# Minibinder design review: a pyridine nucleotide-disulphide oxidoreductase dimerisation domain

The target was a bacterial pyridine nucleotide-disulphide oxidoreductase dimerisation domain-containing protein.

Target sequence: MRYDFIPTAVFTDPSIGTVGYSEAQAREEFGEVAVYRSAFRPLKHTLSGSTERALVKLVVDTASDRVVGLHIVGQDAGEIVQGFAVAIKAGATKAVFDSTIGIHPTLAEEIVTLRNPVASPASALDI

Starting binder sequence: GLMELLRAQQRYFDLVIRLSRLWNRLMRQGRHAAAEAVALATLDGLDMIAITSYAIRVERRNQ

Modelled complex:
Amino acid sequence: MRYDFIPTAVFTDPSIGTVGYSEAQAREEFGEVAVYRSAFRPLKHTLSGSTERALVKLVVDTASDRVVGLHIVGQDAGEIVQGFAVAIKAGATKAVFDSTIGIHPTLAEEIVTLRNPVASPASALDI
Amino acid sequence: GLMELLRAQQRYFDLVIRLSRLWNRLMRQGRHAAAEAVALATLDGLDMIAITSYAIRVERRNQ
């Protein structure tokens, strides 16, 4: 009955990490969801001179405020998802994410600083 | 079957990697409109990885 929130990762360049529901699955299960997306250049890459960028997506069930999906492409995506998978399995809400102080500079800090949900799945991405 | 799902997910991983690399290349070239379109496609690919991950887990429980 419940989604198990088993994380999945591949250790490629870039790395990929995902846990929980896609947007479509979450809409099927929960109805209304809020989706947060960010395309960004992690500040740790600017220190090394890297121009590599990352993408994150967070899926939230608006009725319960639970974070139900986290999807990442970028450096260390699997390690980041592994840590967040515990929080997601435990039922962490978007409010808990928002109240969590991000570690600067990390890629993972982006995940707790997302504030503006997208208007629709096709909405423009601020790159 | 399980093998079909595993193969499908591998194709989505490969696609996301290629799209992410293309996105980065387009950004370096200053081609921001094309880069945005590719980044959105990359995010859609992540959704397909999540969908296939769920399907694989269901299939494994049923075997």

All structures and outcomes here were predicted computationally, and none was tested experimentally.

## The middle of the binder's two helices

Trial 1 made the swap S20N, and the target was predicted to be held far more weakly. The binder's small S20 had only grazed target P14 and V73. The variant could not be placed reliably, perhaps because asparagine needed more room.

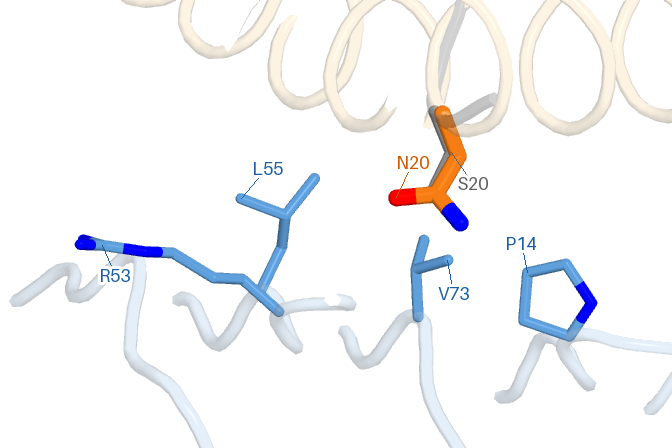
S20N beside target P14, R53, L55 and V73, with the old side chain gray, the new one orange and target residues blue. Only one of the repeated predictions is pictured each time, with dashes for its possible hydrogen bonds; the text counts only contacts that most of the models share.

In trial 2, predicted binding after L40Y was worse than that of the running best, still the starting design. Leucine had rested on target L125, whereas tyrosine lay against target R37. Other binder contacts with target V73, A124 and I127 disappeared, suggesting that the ring disturbed the packing.

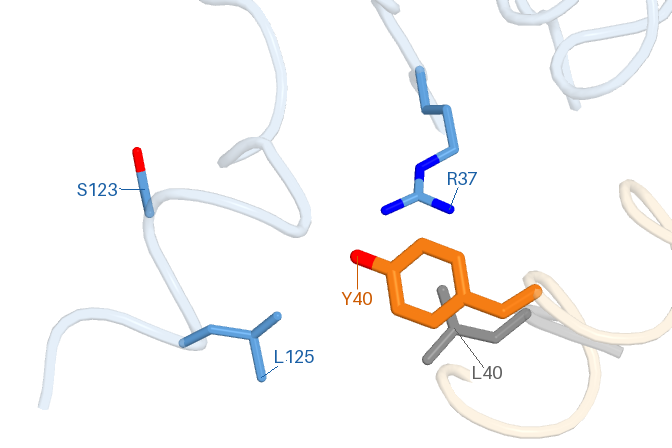
L40Y with target R37, S123 and L125.

With R21Y+L40D, in trial 3, the modelled grip was far worse. Binder Y21 kept arginine's hydrogen bond to the target D13 backbone and reached target P14. Binder D40 traded hydrophobic contact with target L125 for a salt bridge to target R37, while binder E36 lost its bond to the L125 backbone. Neither swap could be blamed alone.

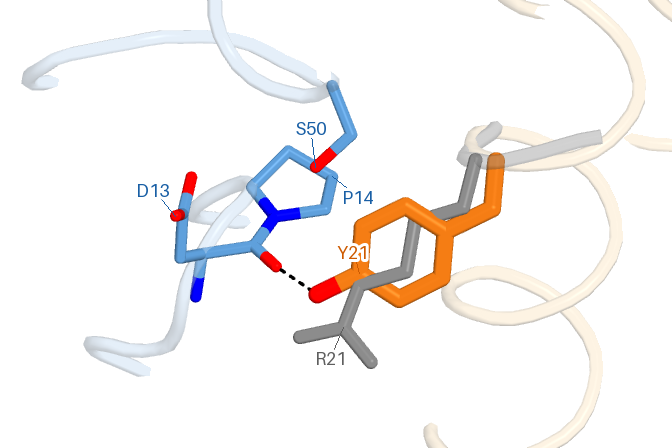
R21Y with target D13, P14 and S50.

## The strand faces and their borders

Introduced in trial 4, F13L+I51H severely impaired predicted binding. Binder F13 had covered target V10 and I16, and binder I51 had touched target S22 and Q25. No dependable complex emerged to show what the replacements did.

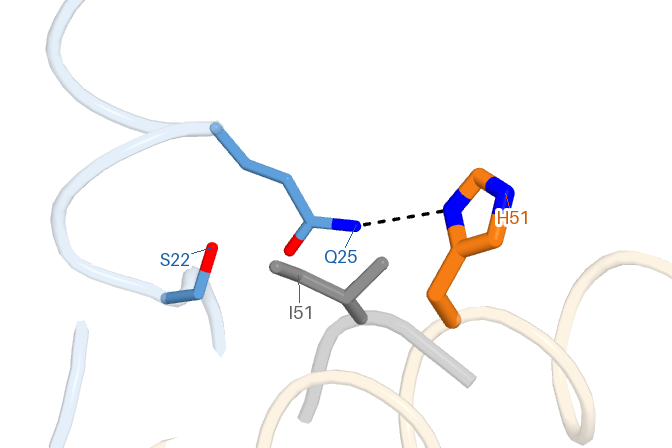
I51H with target S22 and Q25.

Trial 5 took F13L alone, and the target was again expected to be held far more weakly, so this swap could have accounted for the previous drop. Leucine kept target V10 but no longer reached target I16, and contact with target V73 passed from binder V16 to L46. These modest changes did not explain so large a loss.

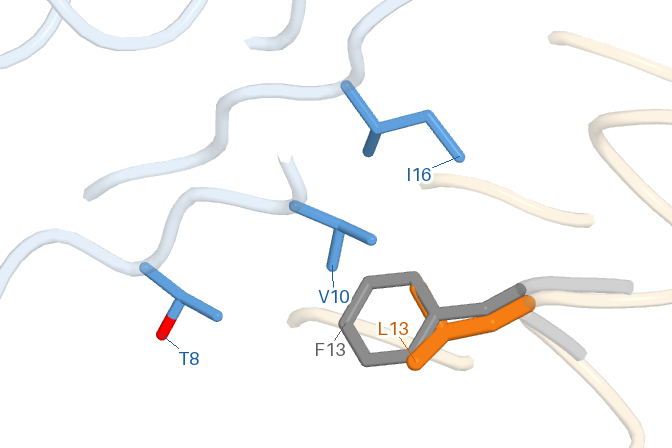
F13L with target T8, V10 and I16.

Computed binding after L43K, in trial 6, fell far below that of the running best. Binder L43 had nestled among target R37, L55 and L125. The variant had no reliable placement, plausibly because lysine brought a positive charge into a greasy site beside an arginine.

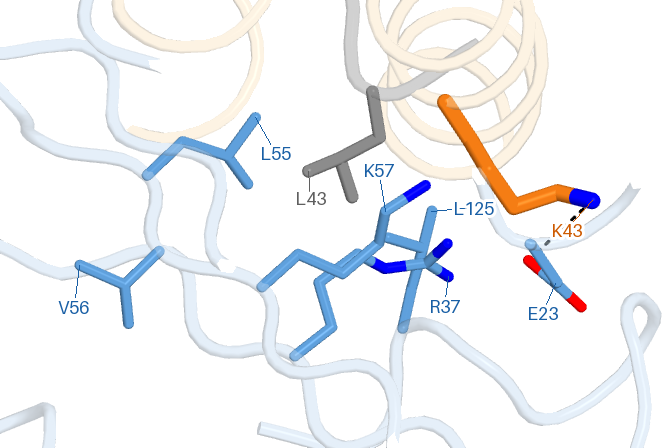
L43K with target R37, L55, K57 and L125.

With F13W, in trial 7, the binder was predicted to grip far worse. Tryptophan retained target V10 and I16 and added T8 and T18, but binder V16, I17 and M27 lost contact with target V73, I16 and I127, respectively. The larger ring may have propped the helix away.

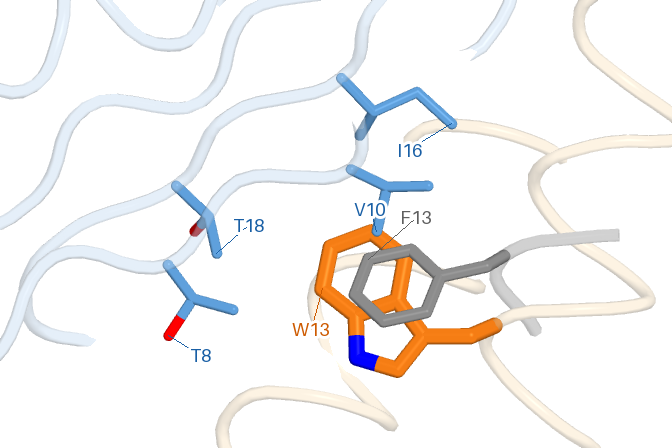
F13W with target T8, V10, I16 and T18.

In trial 8, F13Q greatly impaired modelled binding. The binder's position became uncertain, and a polar amide was probably a poor partner for hydrophobic target V10 and I16.

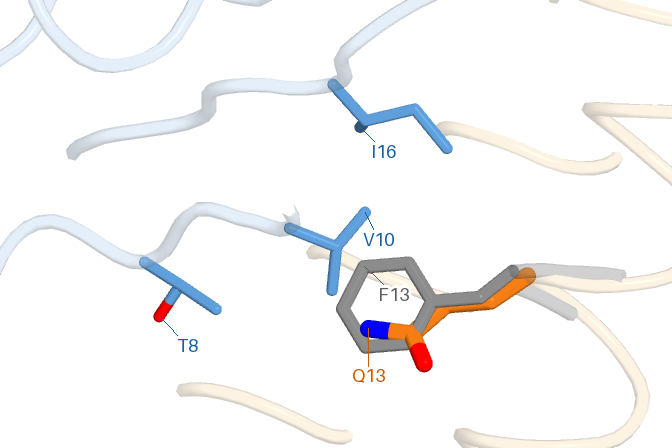
F13Q, laid onto the earlier design's pose, with target T8, V10 and I16.

## The loops around target I127 and R53

Trial 9 introduced A35Q, and the predicted hold on the target was far weaker. Binder A35 had only brushed target I127. Glutamine may have crowded that spot, but without a trustworthy complex the cause remained unclear.

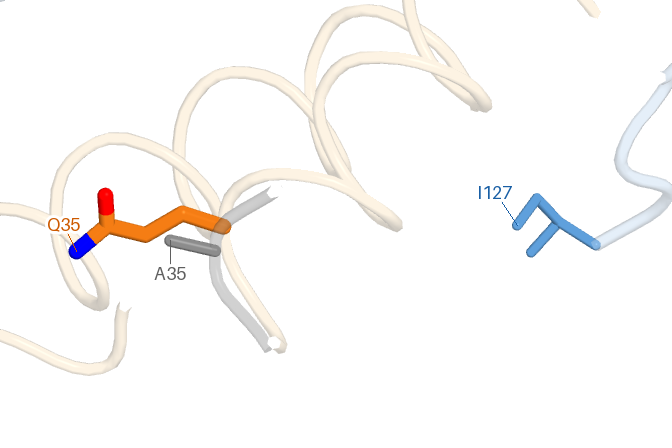
A35Q with target I127.

Predicted binding after N24Q, in trial 10, was on par with that of the running best. Glutamine preserved the hydrogen bond to the target R53 backbone and added packing against target E52 and R53. Either amide seemed able to do the job, and the binder kept N24.

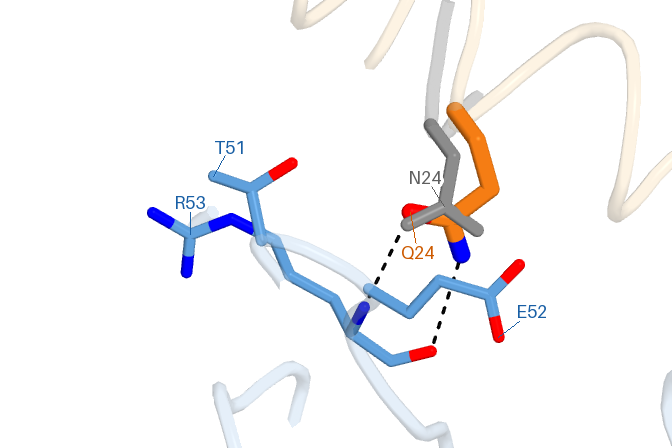
N24Q with target T51, E52 and R53.

## The target's N-terminal stretch

With F13I+Y54H, in trial 11, the modelled grip improved, and the pair was carried forward as the running best. Binder I13 touched only target V10, while H54 lay against target Y3 as tyrosine had. Like leucine, isoleucine gave up target I16, so that contact could not explain their different outcomes. Isoleucine's branched shape may have fitted better, or histidine may have supplied the gain, but neither swap was tested alone.

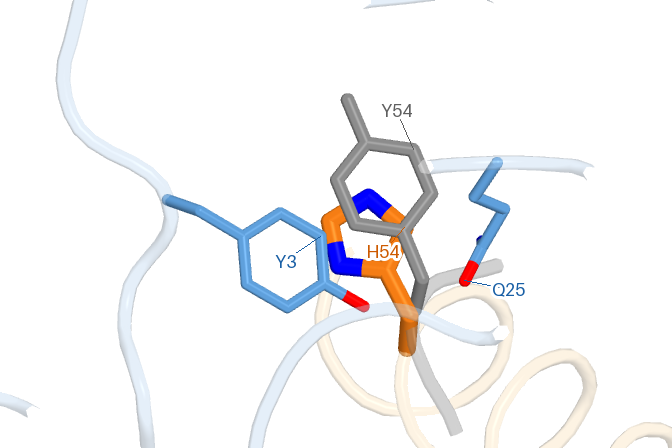
Y54H with target Y3 and Q25.

Trial 12 made R57V, and the target was expected to be held about equally tightly. Valine gave up arginine's hydrogen bond to target T8, kept target I6 and reached target Y3. Added packing may have offset the lost bond, and the swap was not retained.

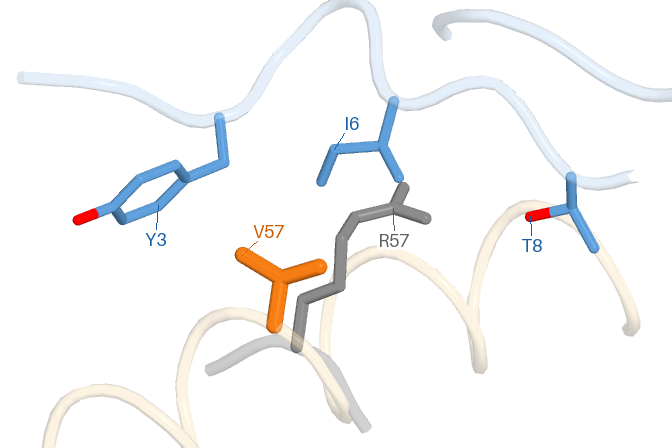
R57V with target Y3, I6 and T8.

In trial 13, computed binding after R21Y+N24V was worse than that of the running best. Binder Y21 added a hydrogen bond to target D13 and packing against target D13, P14 and R53. Binder V24, however, lacked the amide that had bonded to the R53 backbone, and binder M27 and E36 also lost contacts. Those losses may have outweighed the gains, though the swaps were not separated.

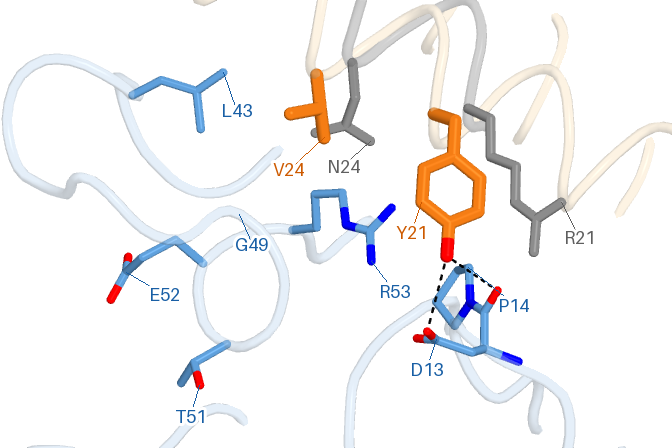
R21Y+N24V with target D13, P14, E52 and R53.

## The patch around target L55 and H71

Introduced in trial 14, A39V+L46Y sharply impaired predicted binding. Binder A39 had sat against target L55, and binder L46 against target H71, I72 and V73. Both swaps added bulk, so crowding was plausible, but no reliable complex was available to locate it.

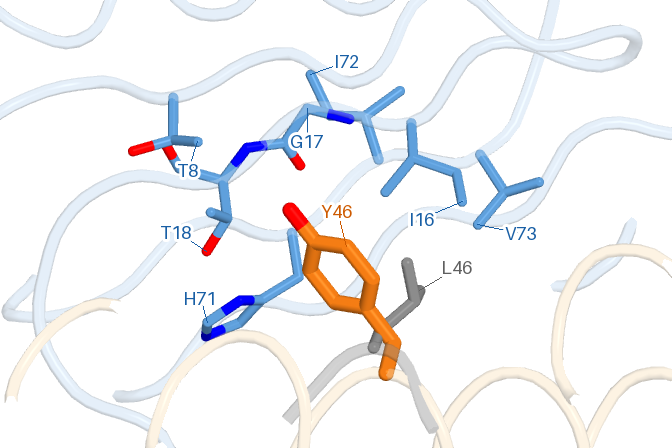
L46Y with target I16, H71, I72 and V73.

Trial 15 tried L46V, and the predicted hold stayed about the same. Valine kept target H71 and exchanged target I72 and V73 for I16, while binder D47 gained a hydrogen bond to the target E23 backbone. The site apparently tolerated a smaller aliphatic group, but the running best kept L46.

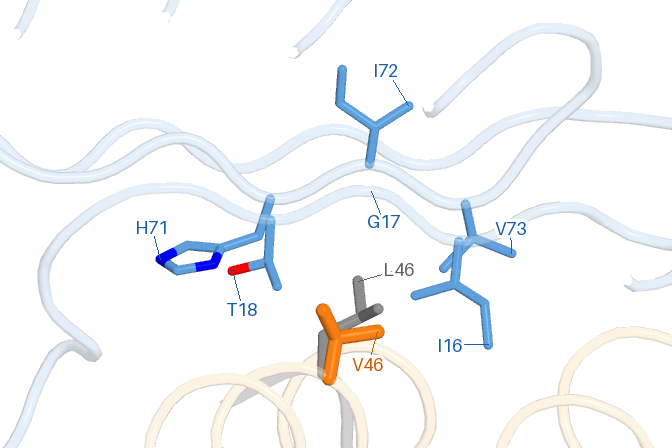
L46V with target I16, H71, I72 and V73.

## The polar edge at target S22

Modelled binding after I51E, in trial 16, was better than that of the running best, and the swap was kept. Glutamate maintained isoleucine's contacts with target S22 and Q25 and added a hydrogen bond to S22. Binder D47 also gained contact with target K57 and a bond to the target E23 backbone. A hydrogen bond acceptor probably suited this polar edge better than a hydrocarbon.

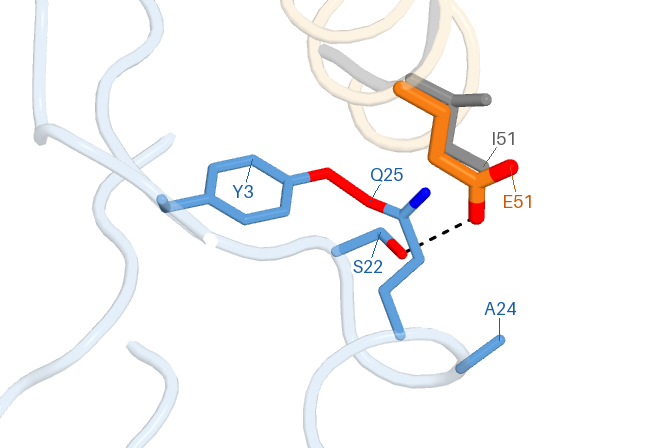
I51E with target Y3, S22, A24 and Q25.

## The strands at target A39 and I16

With W23F, in trial 17, the binder was predicted to grip better and became the running best. Phenylalanine kept target A39, R53 and L55 while giving up A54. Binder S20 now met target V73, and binder L43 reached target V56, suggesting that the smaller ring let both helices settle closer.

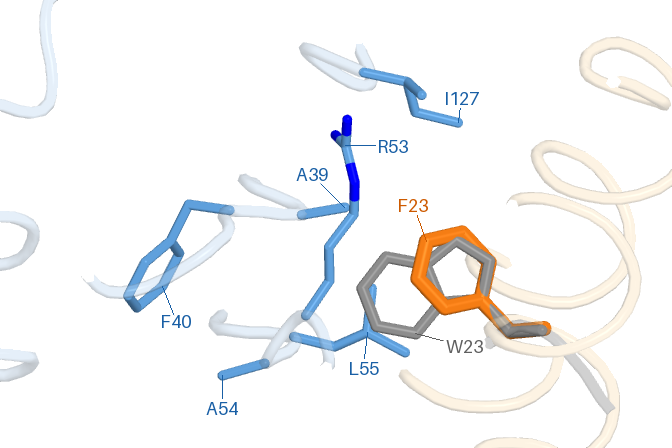
W23F with target A39, R53, A54 and L55.

In trial 18, I49R impaired computed binding and was not kept. Arginine still touched target I16 and formed hydrogen bonds to target T8 and T18, but binder R57 lost its own bond to T8. Competition for that partner, or the cost of partly burying a charge, may have outweighed the new bonds.

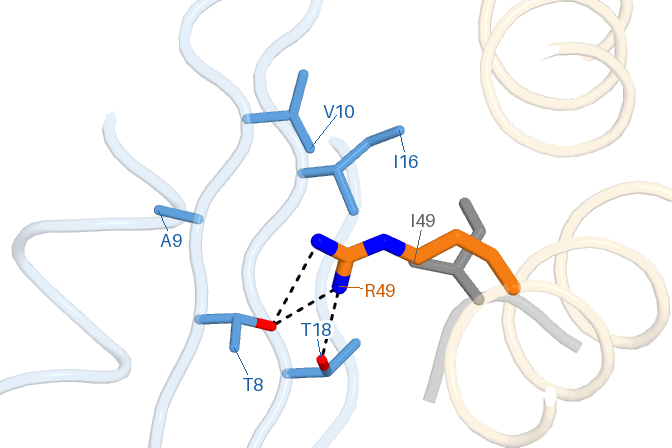
I49R with target T8, I16 and T18.

## The whole interface

The best design overall carried F13I+W23F+I51E+Y54H. It had a confidently modelled interface and was predicted to bind far better than the start.

Final binder sequence: GLMELLRAQQRYIDLVIRLSRLFNRLMRQGRHAAAEAVALATLDGLDMIAETSHAIRVERRNQ

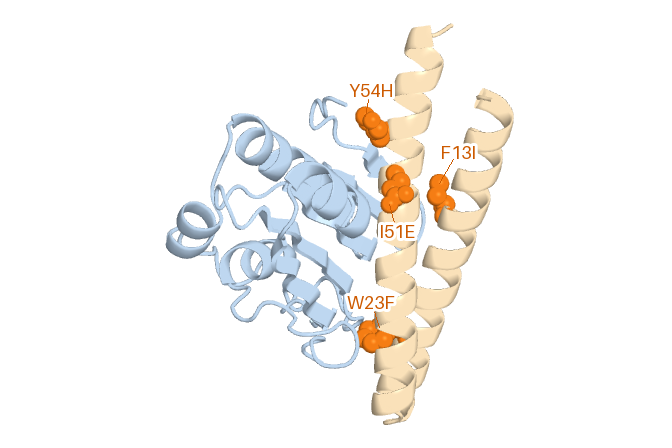
The final complex, with the target pale blue, the binder pale orange and side chains that differ from the start as orange spheres.

The predictions favored a hydrophobic core of moderate size. Binder F23, A39 and L43 covered target L55, binder L46 and I49 covered target I16, and binder I13 met target V10. Position 23 did better with phenylalanine than tryptophan, position 46 accepted leucine or valine, and position 40 did best with leucine. Position 13 was sensitive: leucine, tryptophan and glutamine all fared far worse than phenylalanine, and isoleucine was supported only alongside H54, which faced target Y3.

Around that core, the predictions favored polar side chains: binder R21 and an amide at position 24 bonding to the backbones of target D13 and R53, binder D47 pairing with target K57, and binder E51 bonding to target S22. They disfavored larger amides at binder positions 20 and 35, tyrosine at 40, added bulk at 39 and 46 together, and positive charge at 43 or 49. Extra contacts from one side chain were often a poor bargain when its neighbors lost theirs.